# Single mutations in a minibinder against an Aureobasidium MFS profile domain-containing protein

The target was a major facilitator superfamily (MFS) profile domain-containing protein from Aureobasidium, and the sequence used may represent one domain of it. The binding site was almost entirely helical and largely hydrophobic, with a few polar side chains among the nonpolar ones.

Target sequence: MPLLGLTSRSPLLRNIGAGFGIFQLTLGLGGIFLPEAMIQQVWGFQLSAVPKQTQILIEAIMQLYGTRNVALGLMILAVRKFSDSRTLGWVLMAEILVATSDGFVQERVTGGGGWQHWMFVPMAVGICMPLLGYFD

The starting design was a 65-residue minibinder in which a loop joined two helices.

Starting sequence: LRRIIRGLRRIRRIIQTAIRILERFFPGHPQAQFAVQVRKIIDKRLKKILERLEELLRIIDRRHQ

Modelled complex:
Amino acid sequence: MPLLGLTSRSPLLRNIGAGFGIFQLTLGLGGIFLPEAMIQQVWGFQLSAVPKQTQILIEAIMQLYGTRNVALGLMILAVRKFSDSRTLGWVLMAEILVATSDGFVQERVTGGGGWQHWMFVPMAVGICMPLLGYFD
Amino acid sequence: LRRIIRGLRRIRRIIQTAIRILERFFPGHPQAQFAVQVRKIIDKRLKKILERLEELLRIIDRRHQ
């Protein structure tokens, strides 16, 4: 008997996984098209304090980061659409890696704020384990 | 054409629901509130696209009368 319906076949768990994909895709689009806003609002870096050429480079790097976020989000959504729950769970492990790393980068660069990235790690682990079949 | 319009309306409803969830459950979360901004921009663009497609549909329907 599955506990609380939290099996790998749960449509709710698969849809929550897709929600991570949509969120990642949204942030990726924001990084590509609103890099200055993402740098300042999410990452907390003051662009006015650096030379213009450095500002251009930082914005370009944010856009490249945003592209990777879009790609990861699309991969999650594609797996939700065309593949099984075990595969979705493994792809969400990549999301966990990204969130963990982003939190450490945030802490190193701005001395705080890693929590906004790390709070998603327990959430993602909580849906990955059932999707991988551990509660079947 | 009608299928495309229905599909875009559904996407808009999904986006609007996502905005409400993020605003209700993650107020003050910088990443989530930035995502709300992005989704509002996307929804505005979809509204304009839908208005143009609905006008095109009206033109097509007139030609078949």

All structures and changes in binding described here were computed, and none was measured. Each step introduced one mutation into the parent sequence, meaning the best design up to that point.

## Phe34Leu

In the presence of Phe34Leu, predicted binding to the target appeared diminished. Phe34, in the binder's second helix, had rested against target Gly30, Leu34, Ala37, Met38 and Val42. The variant could not be placed reliably on the target, so its contacts were unknown, but leucine may have been too small to cover this broad nonpolar patch. Phe34 was kept.

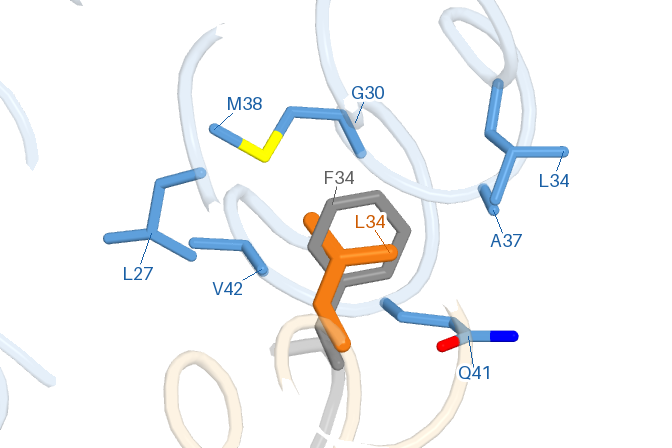
Phe34Leu is shown with the old side chain in gray, the new one in orange and target residues in blue, among them Gly30, Leu34, Ala37, Met38 and Val42. In every panel, a dashed line is a polar contact in that particular model; some don't hold up in repeat predictions, and the text doesn't count them.

## Phe26Glu

Phe26Glu was modeled next, and it appeared to impair binding. In the parent sequence, this binder loop residue lay against target Met119, whereas the variant gave no dependable bound arrangement. A carboxylate would be a poor replacement for an aromatic ring beside methionine, which may explain the loss. The mutation was discarded.

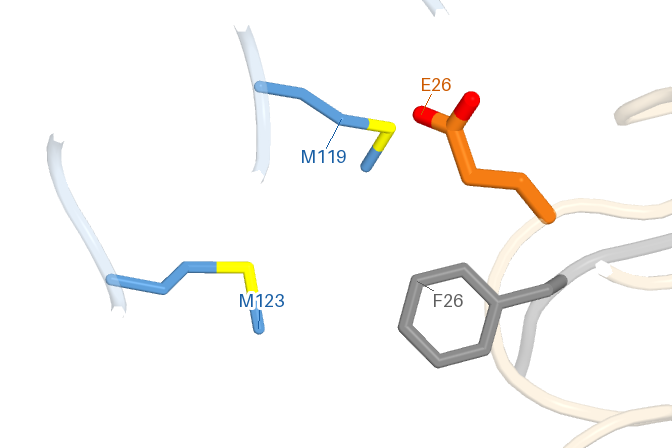
Phe26Glu is shown with target Met119 and Met123.

## Arg39Ala

Upon Arg39Ala, the complex was predicted to form more readily. Arg39, in the binder's second helix, had leaned on target Thr26 and hydrogen-bonded to it. Alanine only grazed that residue, but binder Ala35 gained a contact with target Leu27. Removing the long, charged side chain may have let the helix settle against the hydrophobic surface, outweighing the lost hydrogen bond. Arg39Ala entered the parent sequence.

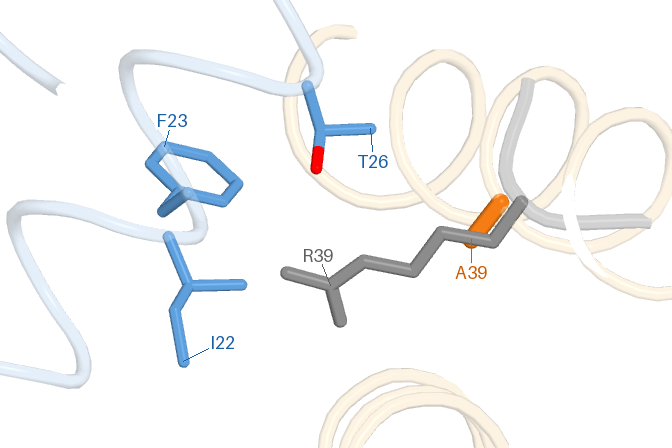
Arg39Ala is shown with target Ile22, Phe23 and Thr26.

## Val38Ser

With Val38Ser, computed binding came out weaker than for the parent sequence. Val38, in the binder's second helix, had fitted against target Thr26 and Gly30, while serine made only marginal contact with these and with target Leu34. Glycine leaves a hollow on a helix surface, which the branched, nonpolar valine probably filled better than a small hydroxyl side chain could. Val38 was retained.

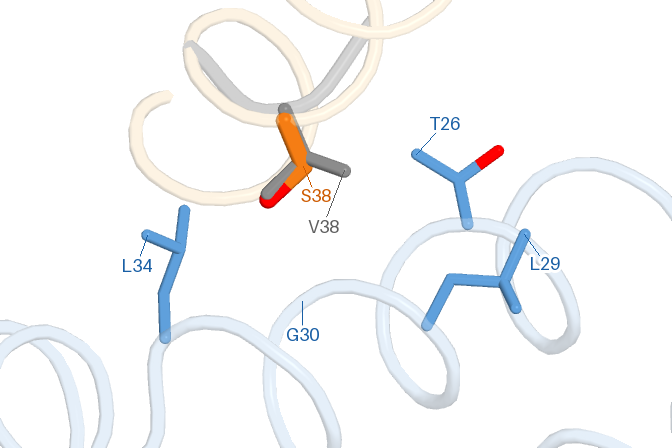
Val38Ser is shown with target Thr26, Leu29, Gly30 and Leu34.

## Leu22Tyr

In the predictions, Leu22Tyr seemed to hurt binding. Both leucine and tyrosine at this position in the binder's first helix met target Phe23, so the contacts did not explain the result. The larger ring or its hydroxyl may have been awkward to accommodate. The parent sequence was unchanged.

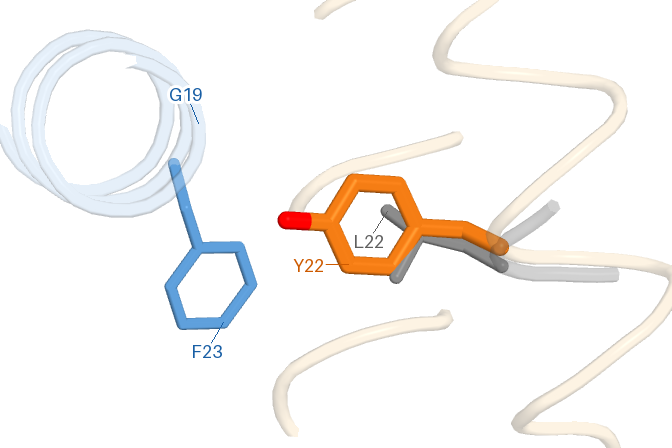
Leu22Tyr is shown with target Gly19 and Phe23.

## Leu22Ala

Variant Leu22Ala behaved in the model as a binder equivalent to the parent sequence. Alanine gave up the leucine's contact with target Phe23 and made no lasting contact in its place. Together with the tyrosine result, this suggested that the contact contributed little and that the position tolerated a smaller residue better than a bulkier one. Leucine stayed.

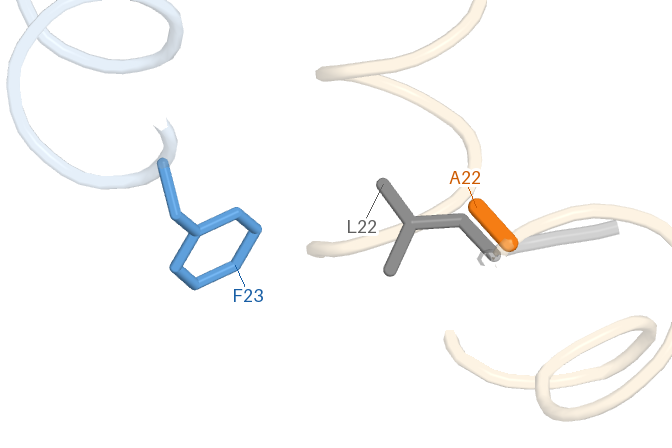
Leu22Ala is shown with target Phe23.

## Gln37Lys

In the presence of Gln37Lys, predicted binding appeared unaffected. Gln37, in the binder's second helix, had only brushed target Gln41, and lysine made similarly faint contact with target Ala37 and Gln41. The position seemed to lie at the rim of the interface, where either long polar side chain could stay solvated. The mutation was not carried forward.

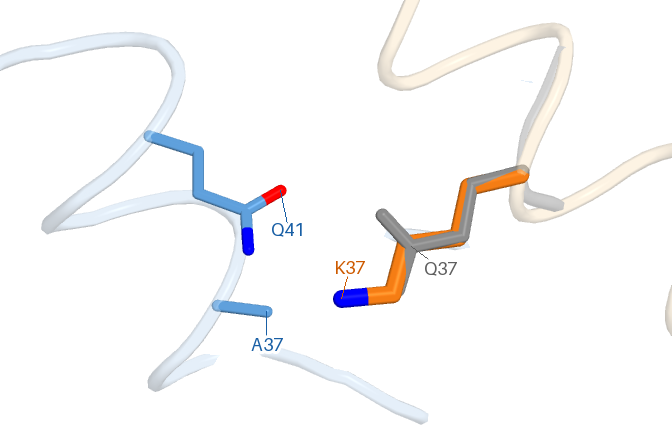
Gln37Lys is shown with target Ala37 and Gln41.

## Gln31Ile

When Gln31Ile was modeled, it appeared to leave binding about the same. Gln31, near the start of the binder's second helix, had contacted target Phe23, Leu27 and Val42, and its backbone had hydrogen-bonded to target Gln116. Isoleucine kept the nonpolar contacts and lay against target Gln116 and His117, without the hydrogen bond. Elsewhere, binder Phe34 gained contact with target Gln41, and binder Pro30 lost contact with target Trp115. These gains and losses may have offset one another, and Gln31 was kept.

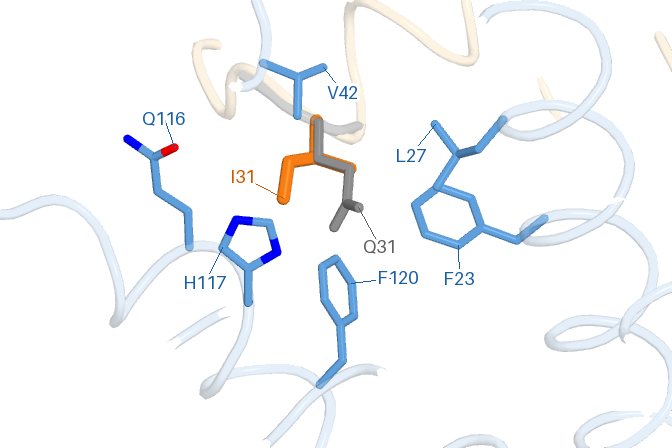
Gln31Ile is shown with target Phe23, Leu27, Val42, Gln116, His117 and Phe120.

## Ile42Leu

Upon Ile42Leu, the modeled complex formed about as readily as before. Isoleucine, in the binder's second helix, had scarcely reached target Leu29, whereas leucine packed against it. The fuller contact brought no evident benefit, perhaps because it was peripheral, and the mutation was not adopted.

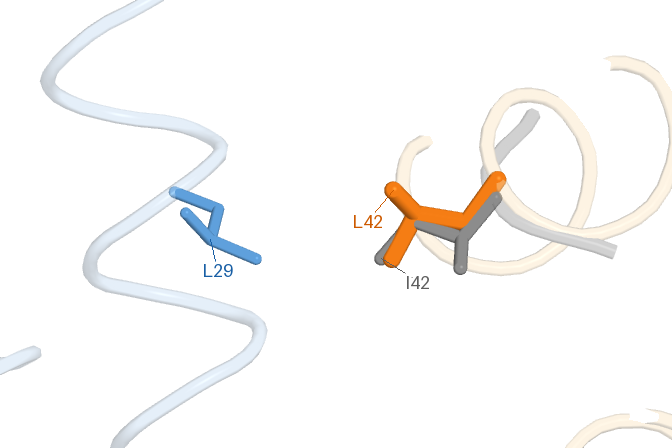
Ile42Leu is shown with target Leu29.

## His29Asn

With His29Asn, predicted binding came out stronger than for the parent sequence. His29, in the binder loop, had contacted target Trp115, Gln116, Met119 and Phe120 and hydrogen-bonded to the Gln116 backbone. Asparagine preserved all of this except the Phe120 contact, and binder Gln31 gained a hydrogen bond to target His117. An asparagine amide can donate a hydrogen bond much as a histidine ring does, and its smaller size may have let the loop seat more comfortably. His29Asn joined Arg39Ala in the parent sequence.

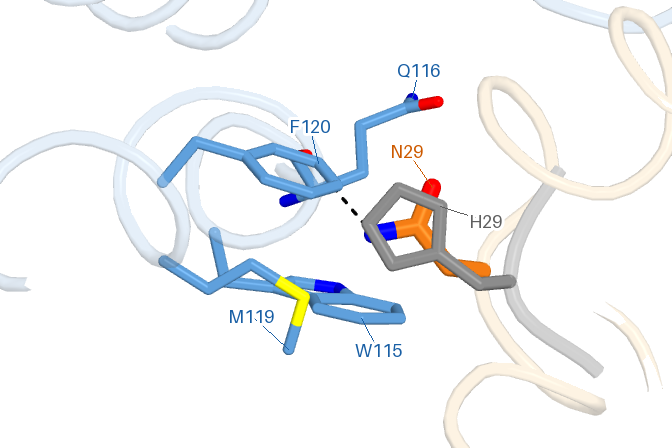
His29Asn is shown with target Trp115, Gln116, Met119 and Phe120.

## Ala18Glu

Variant Ala18Glu was predicted to behave as an improved binder. Ala18, in the binder's first helix, had made no persistent contact with the target. Glutamate reached target Thr26, resting against it and forming a hydrogen bond, and binder Ile14 gained contact with target Ile22. A carboxylate is a good acceptor for a threonine hydroxyl, and this pairing probably helped engage the first helix. Target Thr26 thus regained a polar partner, having lost one with binder Arg39. Ala18Glu was carried forward.

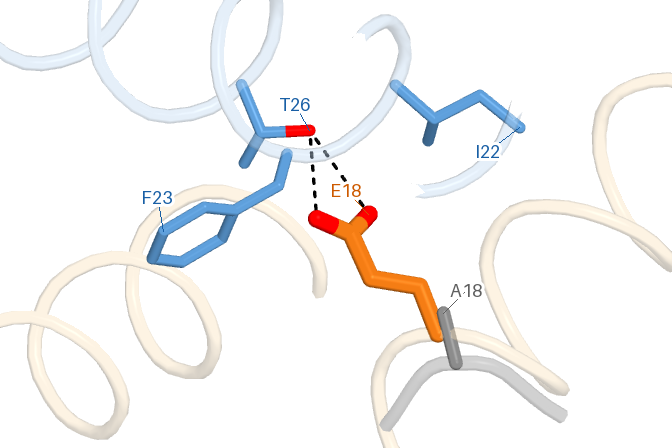
Ala18Glu is shown with target Ile22, Phe23 and Thr26.

## Pro30Tyr

Pro30Tyr seemed neutral for computed binding. Pro30, at the start of the binder's second helix, had sat against target Trp115 and Gln116. Tyrosine kept the Gln116 contact, and both its backbone and that of binder Gly28 formed hydrogen bonds to that residue, while the backbone of binder Gln31 lost its own. Binder Asn29 exchanged its packing against target Trp115 and Gln116 for contact with Phe120. The interactions around the loop appeared to be redistributed without net gain, and proline was retained.

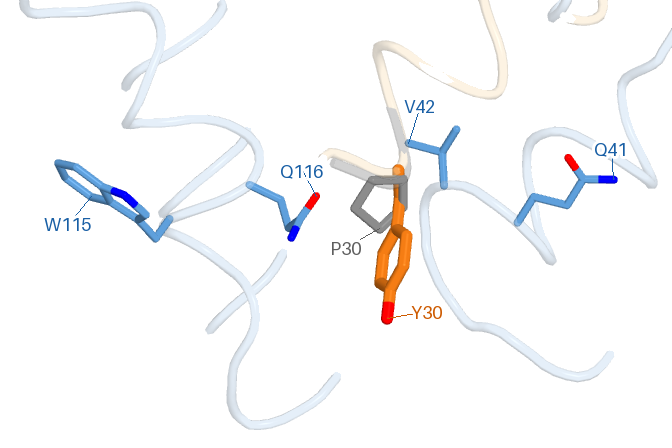
Pro30Tyr is shown with target Gln41, Val42, Trp115 and Gln116.

## Phe34Gln

In the presence of Phe34Gln, modeled binding appeared diminished. Glutamine still met target Ala37, Met38 and Val42 but lost the ring's contacts with target Gly30 and Leu34. A new contact between binder Asn29 and target Phe120 did not compensate. As with leucine, incomplete coverage of the patch was a likely cause, here with the added cost of a polar amide in nonpolar surroundings. The mutation was rejected.

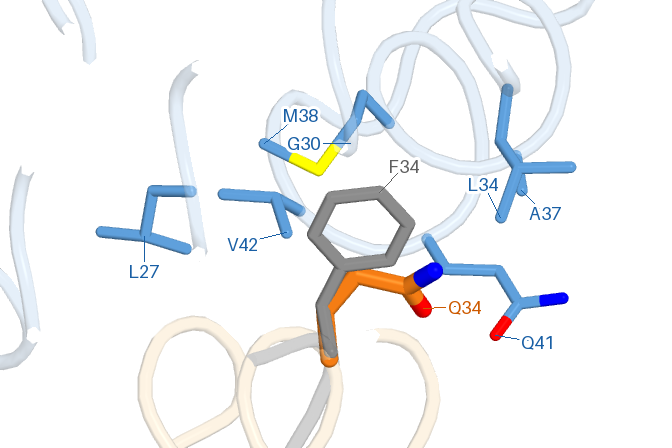
Phe34Gln is shown with target Leu27, Gly30, Leu34, Ala37, Met38, Gln41 and Val42.

## Phe34Arg

Phe34Arg was modeled in this step, and it appeared to impair binding severely. Arginine kept contact with target Met38 and Val42 and hydrogen-bonded to Gln41, but it lost target Gly30, Leu34 and Ala37. Binder Asn29 again picked up target Phe120. The hydrogen bond apparently could not repay the cost of uncovering much of the hydrophobic patch and placing a charge beside it. Phe34 remained in the parent sequence.

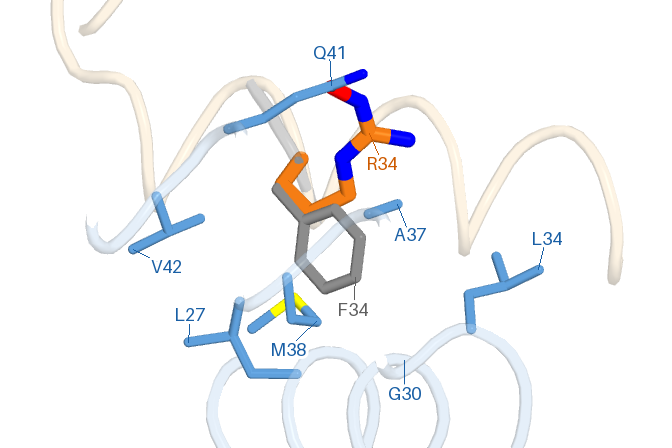
Phe34Arg is shown with target Leu27, Gly30, Leu34, Ala37, Met38, Gln41 and Val42.

## Glu18Thr

Upon Glu18Thr, the complex was predicted to form less readily. Threonine lost both the hydrogen bond and the packing with target Thr26 and only skimmed target Ile22. The contact between binder Ile14 and target Ile22 also disappeared. Like alanine before it, threonine was probably too short to span the gap, so polarity alone did not seem sufficient. Glu18 was kept.

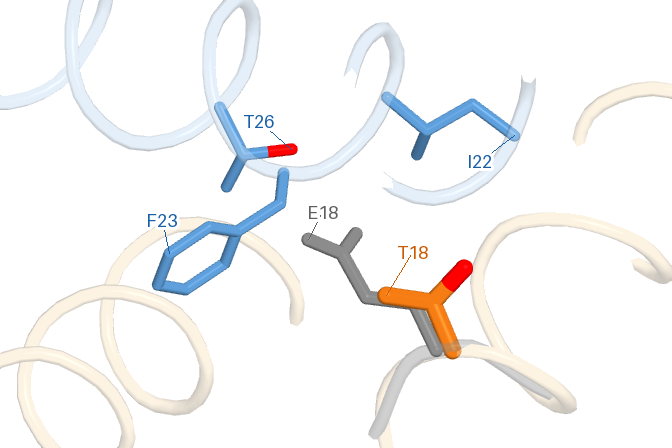
Glu18Thr is shown with target Ile22, Phe23 and Thr26.

## Gln31Met

With Gln31Met, computed binding came out about equal to that of the parent sequence. Methionine preserved the contacts with target Phe23, Leu27 and Val42 and the backbone hydrogen bond to Gln116, and it added packing against target Gln116, His117 and Phe120. As with isoleucine, wider contact gave no advantage, suggesting that glutamine already filled the space adequately. The parent sequence was unchanged.

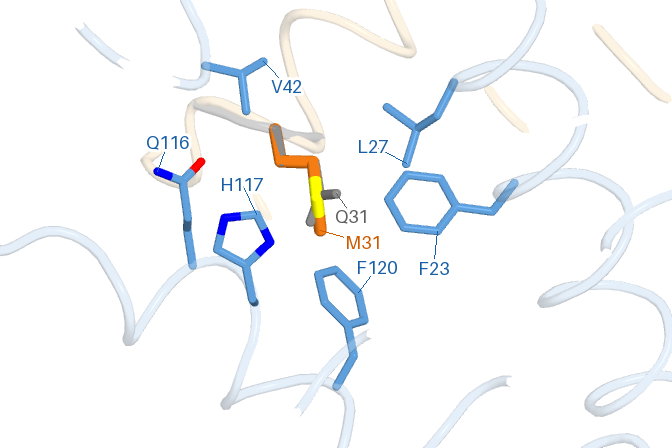
Gln31Met is shown with target Phe23, Leu27, Val42, Gln116, His117 and Phe120.

## Ala32Val

Ala32Val seemed to make little difference to predicted binding. Ala32, in the binder's second helix, had made only glancing contact with target Phe23, whereas valine pressed against target Phe23 and Phe120. The contacts did not reveal why this extra hydrophobic packing failed to help. The mutation was not adopted.

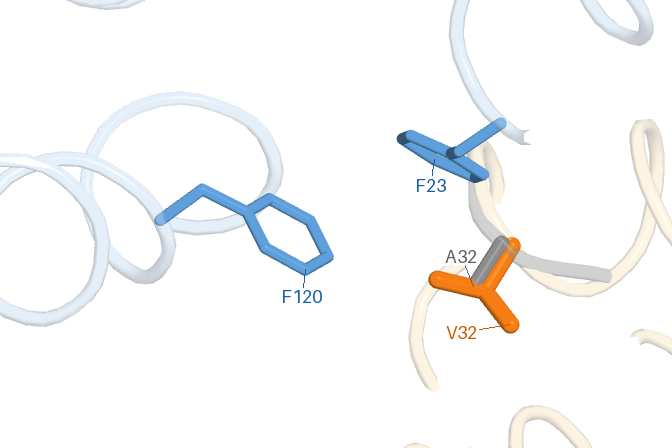
Ala32Val is shown with target Phe23 and Phe120.

## The final design

The best design combined Ala18Glu, His29Asn and Arg39Ala. It was predicted to bind far better than the starting design, and its interface was modeled with confidence.

Final sequence: LRRIIRGLRRIRRIIQTEIRILERFFPGNPQAQFAVQVAKIIDKRLKKILERLEELLRIIDRRHQ

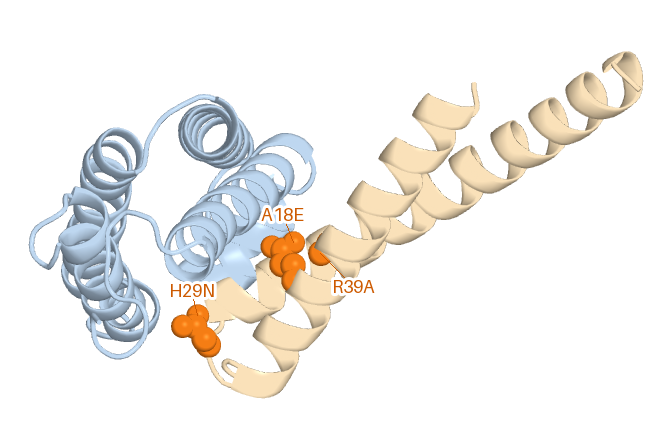
The whole final complex is shown with the target in pale blue, the binder in pale orange and the side chains introduced by Ala18Glu, His29Asn and Arg39Ala as orange spheres.

## What the predictions favored for this target

The predictions favored a hydrophobic core on the binder's second helix, with an aromatic ring at position 34 covering target Gly30, Leu34, Ala37, Met38 and Val42, and a compact nonpolar residue at position 38 over target Thr26 and Gly30. In the binder loop they favored phenylalanine at position 26, which in the final design lay against target Met119, Phe120 and Met123.

The preferred polar residues were a small hydrogen-bond donor, asparagine, at binder position 29 for the target Gln116 backbone, and a long acceptor, glutamate, at binder position 18 for target Thr26. At binder position 39, alanine was preferred to arginine despite the loss of a hydrogen bond. Binder positions 30, 31, 32, 37 and 42 tolerated the substitutions tried, but added contacts there brought no predicted gain.

The changes to avoid in the binder, according to the predictions, were a smaller or polar residue at position 34, an acid at 26, a small polar residue at 38, a bulky tyrosine at 22 and a short side chain at 18. The largest predicted penalty came from replacing the ring at position 34 with a charged arginine.